# Designing a nanobody against CcmE

The target is the cytochrome c maturation protein CcmE from the FCB group of bacteria, possibly just one domain of it.

Target sequence: MSSNKKVQVKGEWIKEKESTFDVSKSQFTFYMKDDNDQEVKVVYDGAKPNNFEIADAIVIKGRYQDGYFHANEILTKCPSKYEGTSETVKKTL

Starting nanobody, numbered sequentially along the chain: EVQLVESGGGLVQAGESLRLSCAASGSISRYQVVGWYRQPPGKQREGVAAILNDGTLAYAESVKGRFAISKANAKNTVYLQMNSLRPEDTAVYYCKVSRGFEKYWGQGTQVTVSS

Backbone model:
């Protein structure tokens, strides 16, 4: 029985693993590593968020299912010190 | 909240074309997925084509090369050009917009393709 409770999971996108959009279900599938270093397969009711590839953390909202996390909300957290820049401000451009 | 109204369905012969339109009551540019689903007779609803928030177009394999999705944000309208129609394309076609838990559907338009 799936959990009825909505939970949040914080972690990092695993860029090296496959991510795909399934047009049949309108879902974006990706993998993340949670704060306990556990790999989580995520199925999101949407498309890859903007800034997903530059975020240093993501927070997903949804419910655990058998073998994956079904998310209906993704928040991306970009590094505020490096927003729109490289390792320092002087290397942007 | 947005309301969606499809039009352009009808009865056509195999090999012919139809263009579906989906008029939205408000802006569609806020949604991450804007697209078309269809429900063939006696079957479950299935996704056909989508425009993603990054501009990527996605199609079901059964329609690639025959169907083309587009939108006009200024008109709050989504289109589906359906070429080389086959009897298997017979279905009720639904427009859908979604962003996470926000999902809105149109009422559907019937497309019937005779051999």
């Amino acid at each position: 029985m799936s959990s009825n409770k909505k939970v949040q999971v914080k972690g990092e996108w695993i860029k090296e693993k496959e991510s795909t959009f399934d047009v049949s279900k309108s879902q974006f599938t990706f993998y993340m590593k949670d704060d306990n270093d556990q790999e989580v397969k995520v199925v999101y009711d949407g498309a890859k968020p903007n800034n997903f590839e530059i975020a240093d953390a993501i927070v997903i909202k949804g419910r655990y299912q058998d073998g994956y996390f079904h998310a209906n909300e993704i928040l991306t957290k970009c590094p505020s010190k490096y927003e729109g820049t490289s390792e320092t401000v002087k290397k942007t451009l | 909240e947005v309301q969606l109204v499809e039009s352009g369905g009808g009865l056509v012969q195999a090999g012919e074309s139809l263009r579906l339109s989906c008029a939205a009551s408000g802006s569609i540019s806020r949604y991450q997925v804007v697209g078309w689903y269809r429900q063939p007779p006696g079957k479950q609803r299935e996704g056909v084509a989508a425009i993603l928030n990054d501009g990527t177009l996605a199609y079901a394999e059964s329609v690639k090369g025959r169907f083309a999705i587009s939108k006009a944000n200024a008109k709050n309208t989504v289109y589906l050009q359906m070429n080389s129609l086959r009897p298997e394309d017979t279905a009720v076609y639904y427009c859908k917009v979604s962003r996470g838990f926000e999902k809105y559907w149109g009422q559907g338009t019937q497309v019937t393709v005779s051999s």

Every structure and outcome below is a computer prediction, and none has been checked in the laboratory.

## Candidate 1

The binder's CDR2 takes valine in place of Leu52, Asn53 and Tyr59. Leu52 rests against the target's Phe21 and Ala47, Asn53 hydrogen-bonds to its Lys48 backbone, and Tyr59 grazes its Val23. Is there any binding penalty?

Yes, a penalty is predicted, so the starting design remains the baseline. The variant has no reliable placement on the target. Valine is shorter than leucine and has no side-chain hydrogen bonds to offer, but these mutations cannot be judged separately.

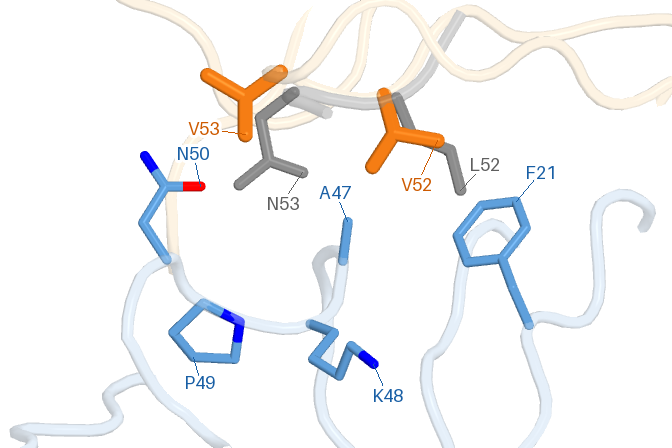
Valines at binder positions 52 and 53, overlaid on the earlier pose near target Phe21, Ala47 and Lys48, with old side chains gray, new ones orange and target residues blue. These views use one predicted model apiece and draw its polar contacts as dashes; some don't hold up in repeat predictions, and the text doesn't count them.

## Candidate 2

Val33 in CDR1 lies against the target's Phe21 and Gly46, while Glu102 in CDR3 makes no lasting contact. With isoleucine in place of Val33 and asparagine in place of Glu102, does the binder bind more tightly?

No; predicted binding is weaker. How the variant would sit is uncertain. Isoleucine's extra carbon may crowd a snug spot, though the lost charge at 102 could also matter.

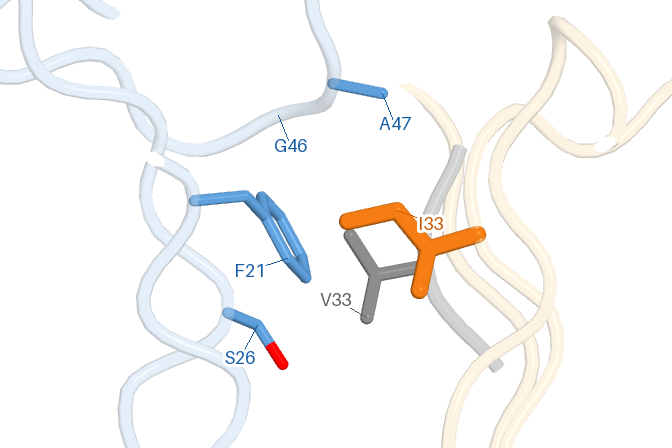
Isoleucine in place of Val33, beside target Phe21, Gly46 and Ala47.

## Candidate 3

Is tyrosine in place of Asn53, the binder's link to the target's Lys48 backbone, worth pursuing?

No, it is expected to bind worse. No dependable pose emerges, and this time a single mutation is responsible. A large ring probably cannot reproduce the short hydrogen bond that an amide makes to this target loop.

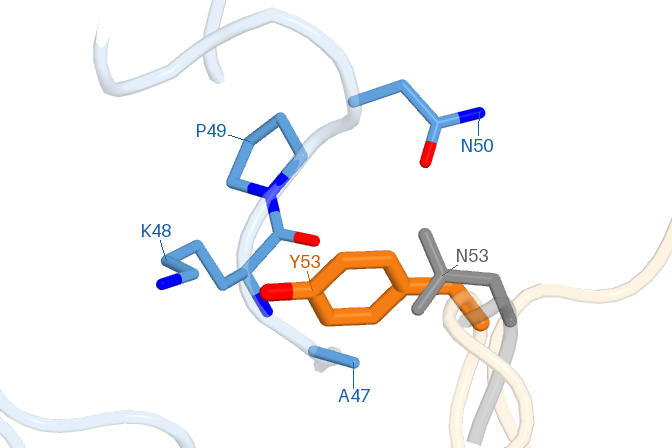
Tyrosine in place of Asn53, overlaid on the earlier pose by target Lys48, Pro49 and Asn50.

## Candidate 4

This candidate has threonine in place of Gln32, tyrosine in place of Leu52 and serine in place of Lys103. On the target, Gln32 touches and hydrogen-bonds to Tyr44, Leu52 meets Phe21 and Ala47, and Lys103 forms a salt bridge with Asp45. Does the variant hold on more tightly?

Seemingly not; its modelled grip loosens, and its position is unresolved. Threonine may be too short for the hydrogen bond, tyrosine may be too bulky, and serine has no charge for the bridge.

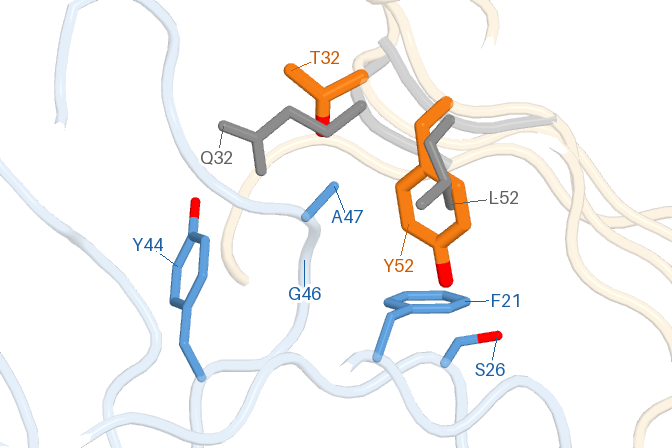
Tyrosine at binder position 52 and threonine at 32, overlaid on the earlier pose near target Phe21, Tyr44 and Ala47.

## Candidate 5

Now the binder has arginine in place of both Leu52 and Lys103, and tyrosine in place of Gly100. Leu52 covers the target's Phe21 and Ala47, while Gly100 bonds backbone to backbone with Asp45, also Lys103's partner. Any binding penalty?

Yes, a computed penalty, with no trustworthy pose. Putting a charge on a nonpolar patch and a ring at a close backbone contact are both plausible causes.

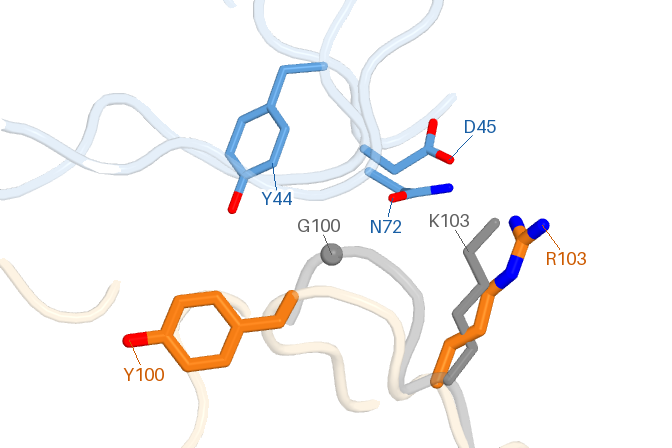
Tyrosine at binder position 100 and arginine at 103, overlaid on the earlier pose near target Tyr44, Asp45 and Asn72.

## Candidate 6

Here the mutations are asparagine in place of Ala58 and arginine in place of both Lys96 and Phe101. Ala58 sits against the target's Phe21 and Val23, Lys96 skims its Ser26, and Phe101 leans on its Asn72. Does this variant bind more tightly than the baseline?

Yes, it is predicted to bind far more tightly, and it becomes the baseline. Asn58 keeps alanine's partners, and Arg96 hydrogen-bonds to Ser26. Arg101 still touches Asn72, adds a backbone-to-backbone bond with it and forms a salt bridge with the target's Glu73. The binder's Tyr37 also gains a bond to the target's Lys25 backbone. Arginine plausibly suits the polar Asn72 and Glu73 better than phenylalanine does, but the credit belongs to the set.

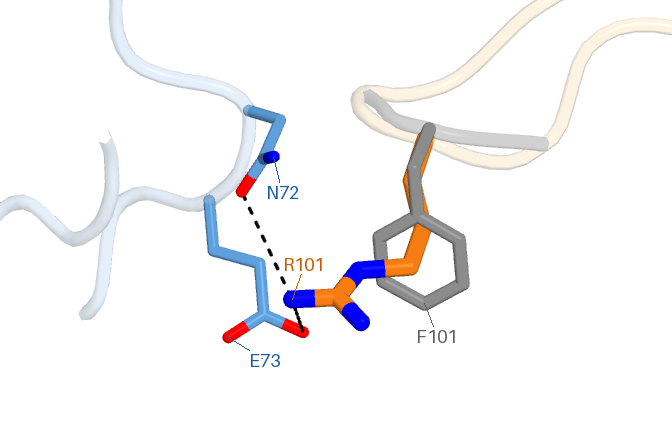
Arginine in place of Phe101, beside target Asn72 and Glu73.

## Candidate 7

The binder's Arg96 hydrogen-bonds to the target's Ser26. Is glycine in place of Arg96 worth pursuing?

Yes, it binds better in the prediction and is carried forward. Gly96 has no stable target contact, and Tyr37 loses its bond to the target's Lys25, but the binder's Gly100 backbone gains one to the target's Tyr44. Removing a long side chain may let CDR3 settle more favorably, so a hydrogen bond is not always worth keeping.

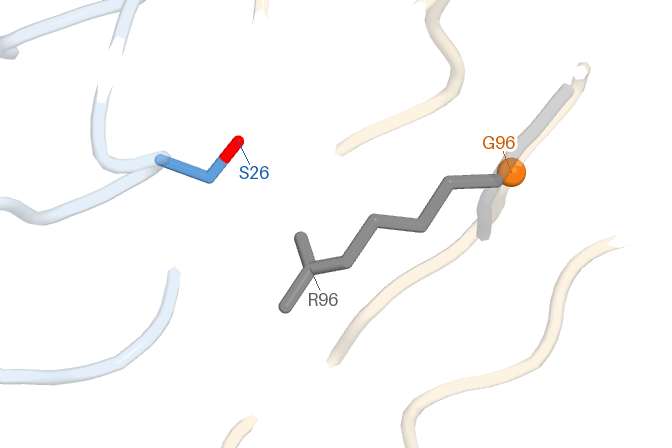
Glycine in place of Arg96, near target Ser26.

## Candidate 8

In the baseline, Asn53 bonds to the target's Lys48 backbone and both touches and hydrogen-bonds to its Asn50. With aspartate in place of Asn53, does the binder hold on more tightly?

Seemingly not; its predicted grip loosens sharply, and no convincing pose remains. Aspartate has nearly the same shape as asparagine, but it is charged and its side chain cannot donate a hydrogen bond. The site therefore appears to need the amide's chemistry as well as its size.

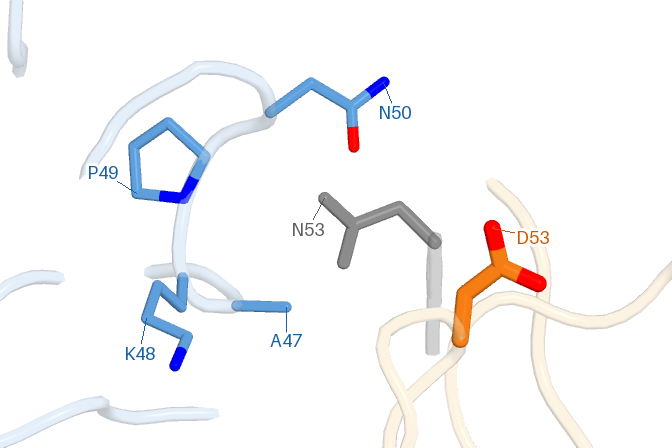
Aspartate in place of Asn53, beside target Lys48, Pro49 and Asn50.

## Candidate 9

This variant carries tryptophan in place of Asn53, arginine in place of Tyr59 and leucine in place of Arg101. On the target, Asn53 engages Lys48 and Asn50, Tyr59 brushes Val23, and Arg101 engages Asn72 and Glu73. Any binding penalty?

Yes, a large one is predicted, and the binder cannot be placed with confidence. Losing the amide at 53 may be enough, judging by the single mutations there, and leucine also rules out the salt bridge at 101.

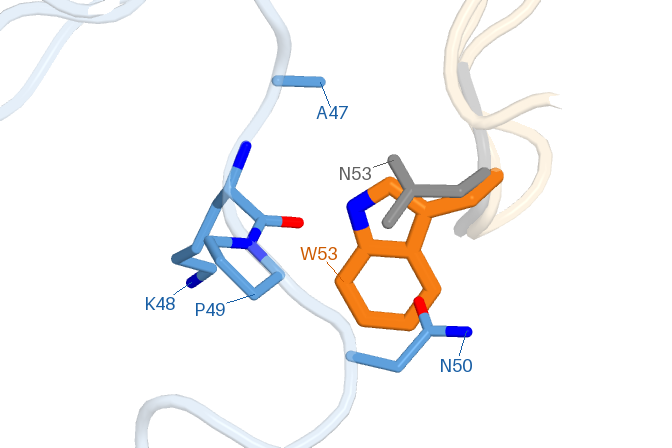
Tryptophan in place of Asn53, overlaid on the earlier pose by target Lys48, Pro49 and Asn50.

## Candidate 10

Alanine in place of Asn58 and lysine in place of Gly96 restore two starting residues, alongside arginine in place of Lys103. Asn58 contacts the target's Phe21 and Val23, Gly96 has no regular partner, and Lys103 pairs with its Asp45. Does this bind more tightly than the baseline?

No; computed binding is much weaker. Ala58 keeps the same neighbors and Lys96 finds no partner, while Arg103 loses Asp45 despite its positive charge. The binder's Gln32 also lets go of the target's Ala47, and Gly100 loses its bond to Tyr44. That last bond appeared with Gly96, which suggests that a long residue at 96 interferes, though the lost bridge probably counts too.

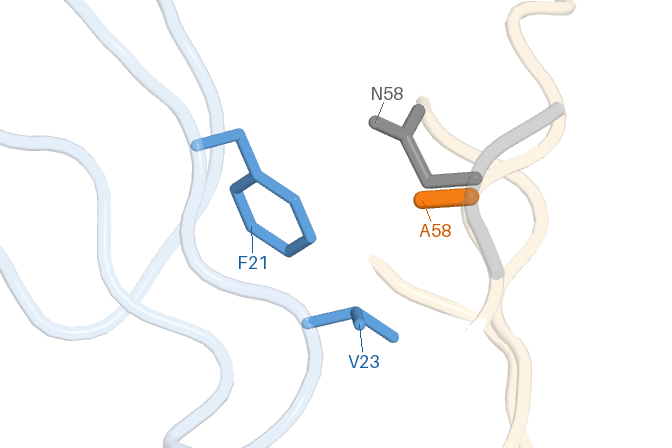
Alanine in place of Asn58, beside target Phe21 and Val23.

## Candidate 11

The backbone of the binder's Gly100 hydrogen-bonds to the target's Tyr44 and to its Asp45 backbone. Is arginine in place of Gly100 worth pursuing?

No, it is modelled as binding far worse, with no settled pose. Although an acidic target residue is close, the position probably depends on glycine's small size or flexibility to bring the backbones together. That would also fit the earlier tyrosine variant.

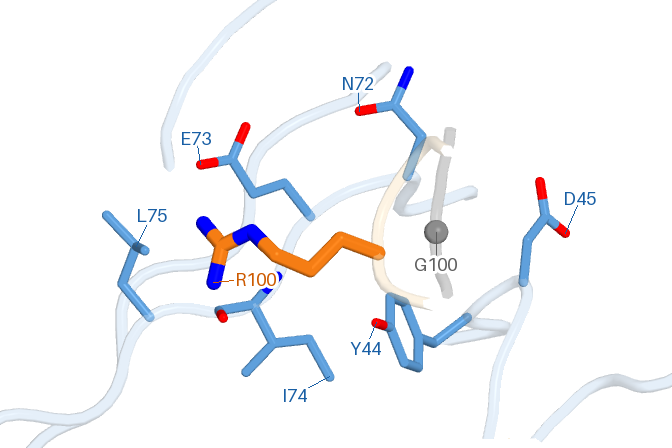
Arginine in place of Gly100, overlaid on the earlier pose near target Tyr44, Asp45 and Asn72.

## Candidate 12

Gln32 lies against the target's Tyr44 and Ala47, hydrogen-bonding to Tyr44 and the Ala47 backbone, while Arg99 only brushes Tyr44 and Asp45. With glutamate in place of Gln32 and lysine in place of Arg99, does the binder hold on more tightly?

Seemingly yes; predicted binding improves, and the pair joins the baseline. Both new residues keep their predecessors' contacts, so these do not explain the gain. Glutamate has glutamine's reach and may accept hydrogen bonds more strongly, but neither mutation is tried alone.

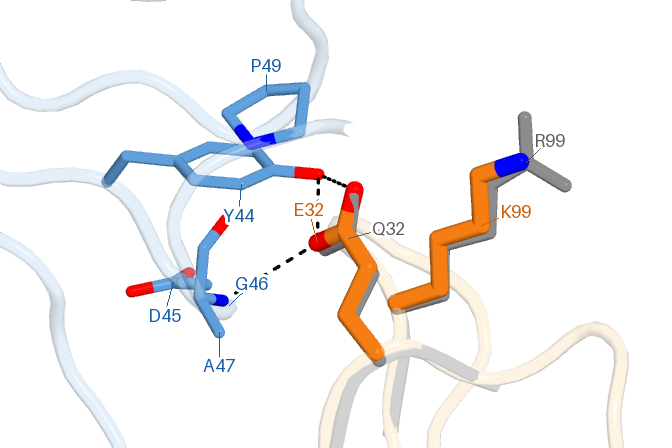
Glutamate at binder position 32 and lysine at 99, near target Tyr44, Asp45 and Ala47.

## Candidate 13

Glu32 bonds to the target's Tyr44 and Ala47, and Asn53 to its Lys48 and Asn50. Is there any binding penalty from threonine in place of Glu32 with phenylalanine in place of Asn53?

Yes, the predicted penalty is heavy, and the binding position becomes doubtful. Threonine likely falls short of glutamate's partners, and phenylalanine's ring cannot replace the amide's hydrogen bonds.

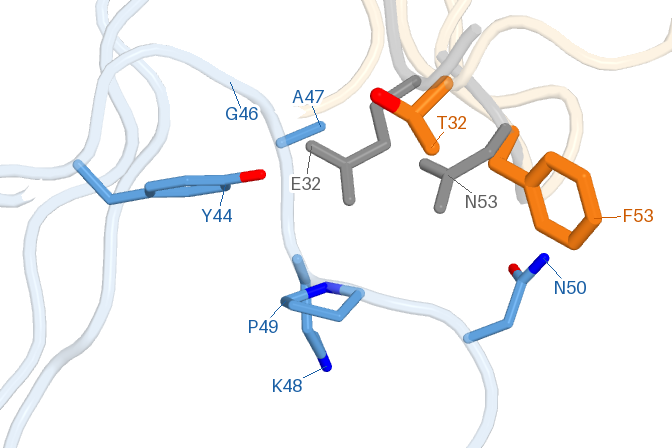
Threonine at binder position 32 and phenylalanine at 53, overlaid on the earlier pose near target Tyr44, Ala47, Lys48 and Asn50.

## Candidate 14

Ser98 in CDR3 makes only glancing contact with the target's Ser26. With leucine in place of Ser98, does the binder bind more tightly than the baseline?

No; binding is expected to be much weaker. Leu98 does reach the target's Phe21 and Ala47, but the binder shifts. Its Glu32 leaves Tyr44, loses the bond to Ala47 and moves to the target's Pro49 and Asn50. The added bulk seems to gain nonpolar contact at the expense of a better overall fit.

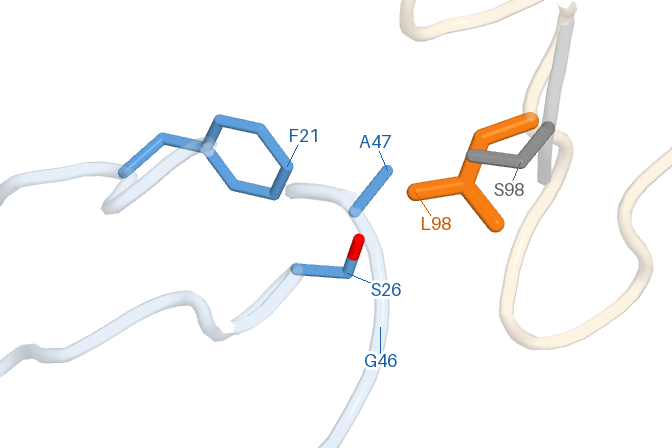
Leucine in place of Ser98 near target Phe21 and Ala47, with the old binder overlaid on the new pose.

## Candidate 15

Leu52 nestles against the target's Phe21 and Ala47, and Tyr59 lightly touches its Val23. Is methionine in place of Leu52, together with aspartate in place of Tyr59, worth pursuing?

No, it is predicted to bind far worse, and no reliable arrangement is found. Methionine is nonpolar but may lack the branched shape this patch prefers. Trading an aromatic ring for a charge at 59 could equally be responsible.

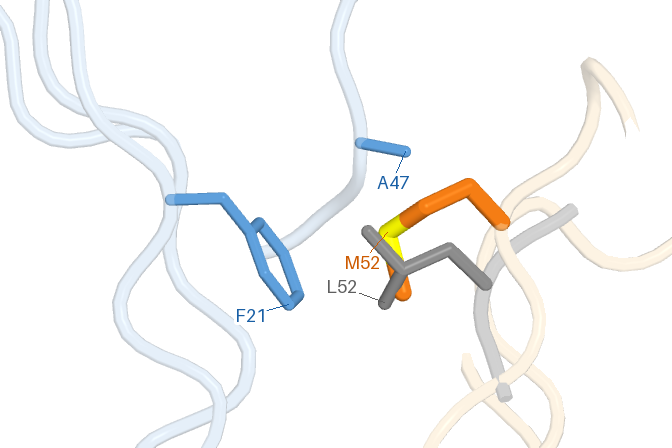
Methionine in place of Leu52, beside target Phe21 and Ala47.

## Candidate 16

The binder takes methionine in place of Glu32, leucine in place of Asn58 and serine in place of Arg101. On the target, Glu32 bonds to Tyr44 and Ala47, and Asn58 meets Phe21 and Val23. Arg101 now bonds to Asn72 and lies near the like-charged Lys6, without its earlier salt bridge. Does the variant hold on more tightly?

Seemingly not; its computed grip loosens greatly, leaving the pose uncertain. Serine removes a possible repulsion, but losing polar contacts at 32 and 101 may outweigh that. Leucine's part is unclear.

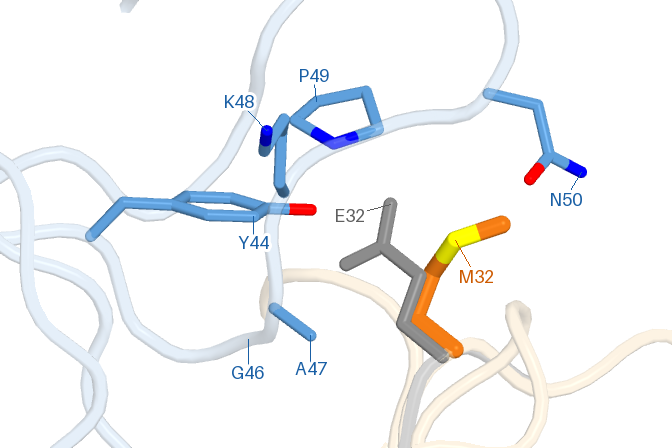
Methionine in place of Glu32, overlaid on the earlier pose near target Tyr44, Ala47 and Pro49.

## Candidate 17

This candidate puts phenylalanine in place of Leu52, tyrosine in place of Gly100 and glutamate in place of Lys103. Leu52 contacts the target's Phe21 and Ala47, Gly100 bonds to its Tyr44 and Asp45, and Lys103 bridges to Asp45. Any binding penalty?

Yes, a large one is predicted, with no credible placement. The two rings may crowd close contacts, and glutamate would repel the aspartate that lysine attracts.

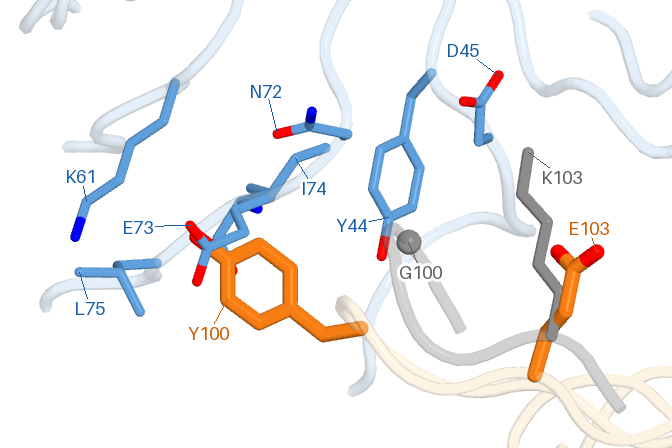
Tyrosine at binder position 100 and glutamate at 103, overlaid on the earlier pose near target Tyr44, Asp45 and Asn72.

## Which design comes out best?

Candidate 12 does, with a confidently modelled interface and far better predicted binding than the start. It carries glutamate in place of Gln32, asparagine in place of Ala58, glycine in place of Lys96, lysine in place of Arg99 and arginine in place of Phe101.

Final sequence: EVQLVESGGGLVQAGESLRLSCAASGSISRYEVVGWYRQPPGKQREGVAAILNDGTLNYAESVKGRFAISKANAKNTVYLQMNSLRPEDTAVYYCGVSKGREKYWGQGTQVTVSS

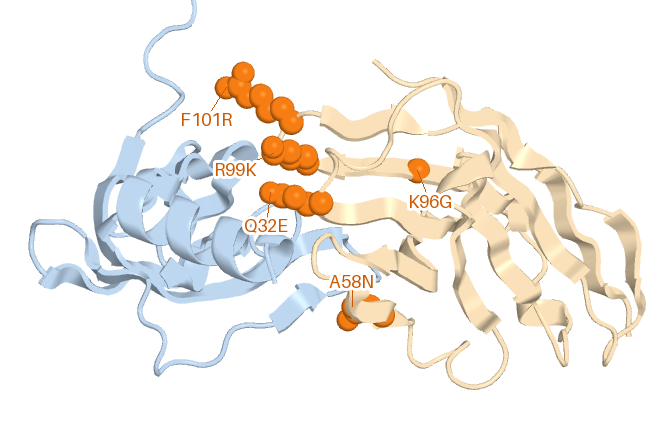
The final complex, with the target pale blue, the binder pale orange and side chains that differ from the start as orange spheres.

## What does this target want from a binder?

The predictions favor modest side chains around the target's Phe21, Val23 and Ala47, supplied by the binder's Val33, Leu52 and Asn58. Every variant replacing Val33 or Leu52 fares worse, though always with other mutations present.

Along the target's stretch from Tyr44 to Asn50, they favor precise polar partners: glutamate at binder position 32 for Tyr44 and Ala47, asparagine at 53 for Lys48 and Asn50, glycine at 100 for backbone bonding, and lysine at 103 for Asp45. Single mutations make the case strongest for Asn53 and Gly100.

Elsewhere, the best design sets Arg101 against the target's Asn72, while framework residues Tyr37 and Gly47 hydrogen-bond to the target's Ser26 and Ser24. The predictions argue against rings or an acid at binder position 53 and against bulk at 96, 98 or 100, even where it offers a new contact.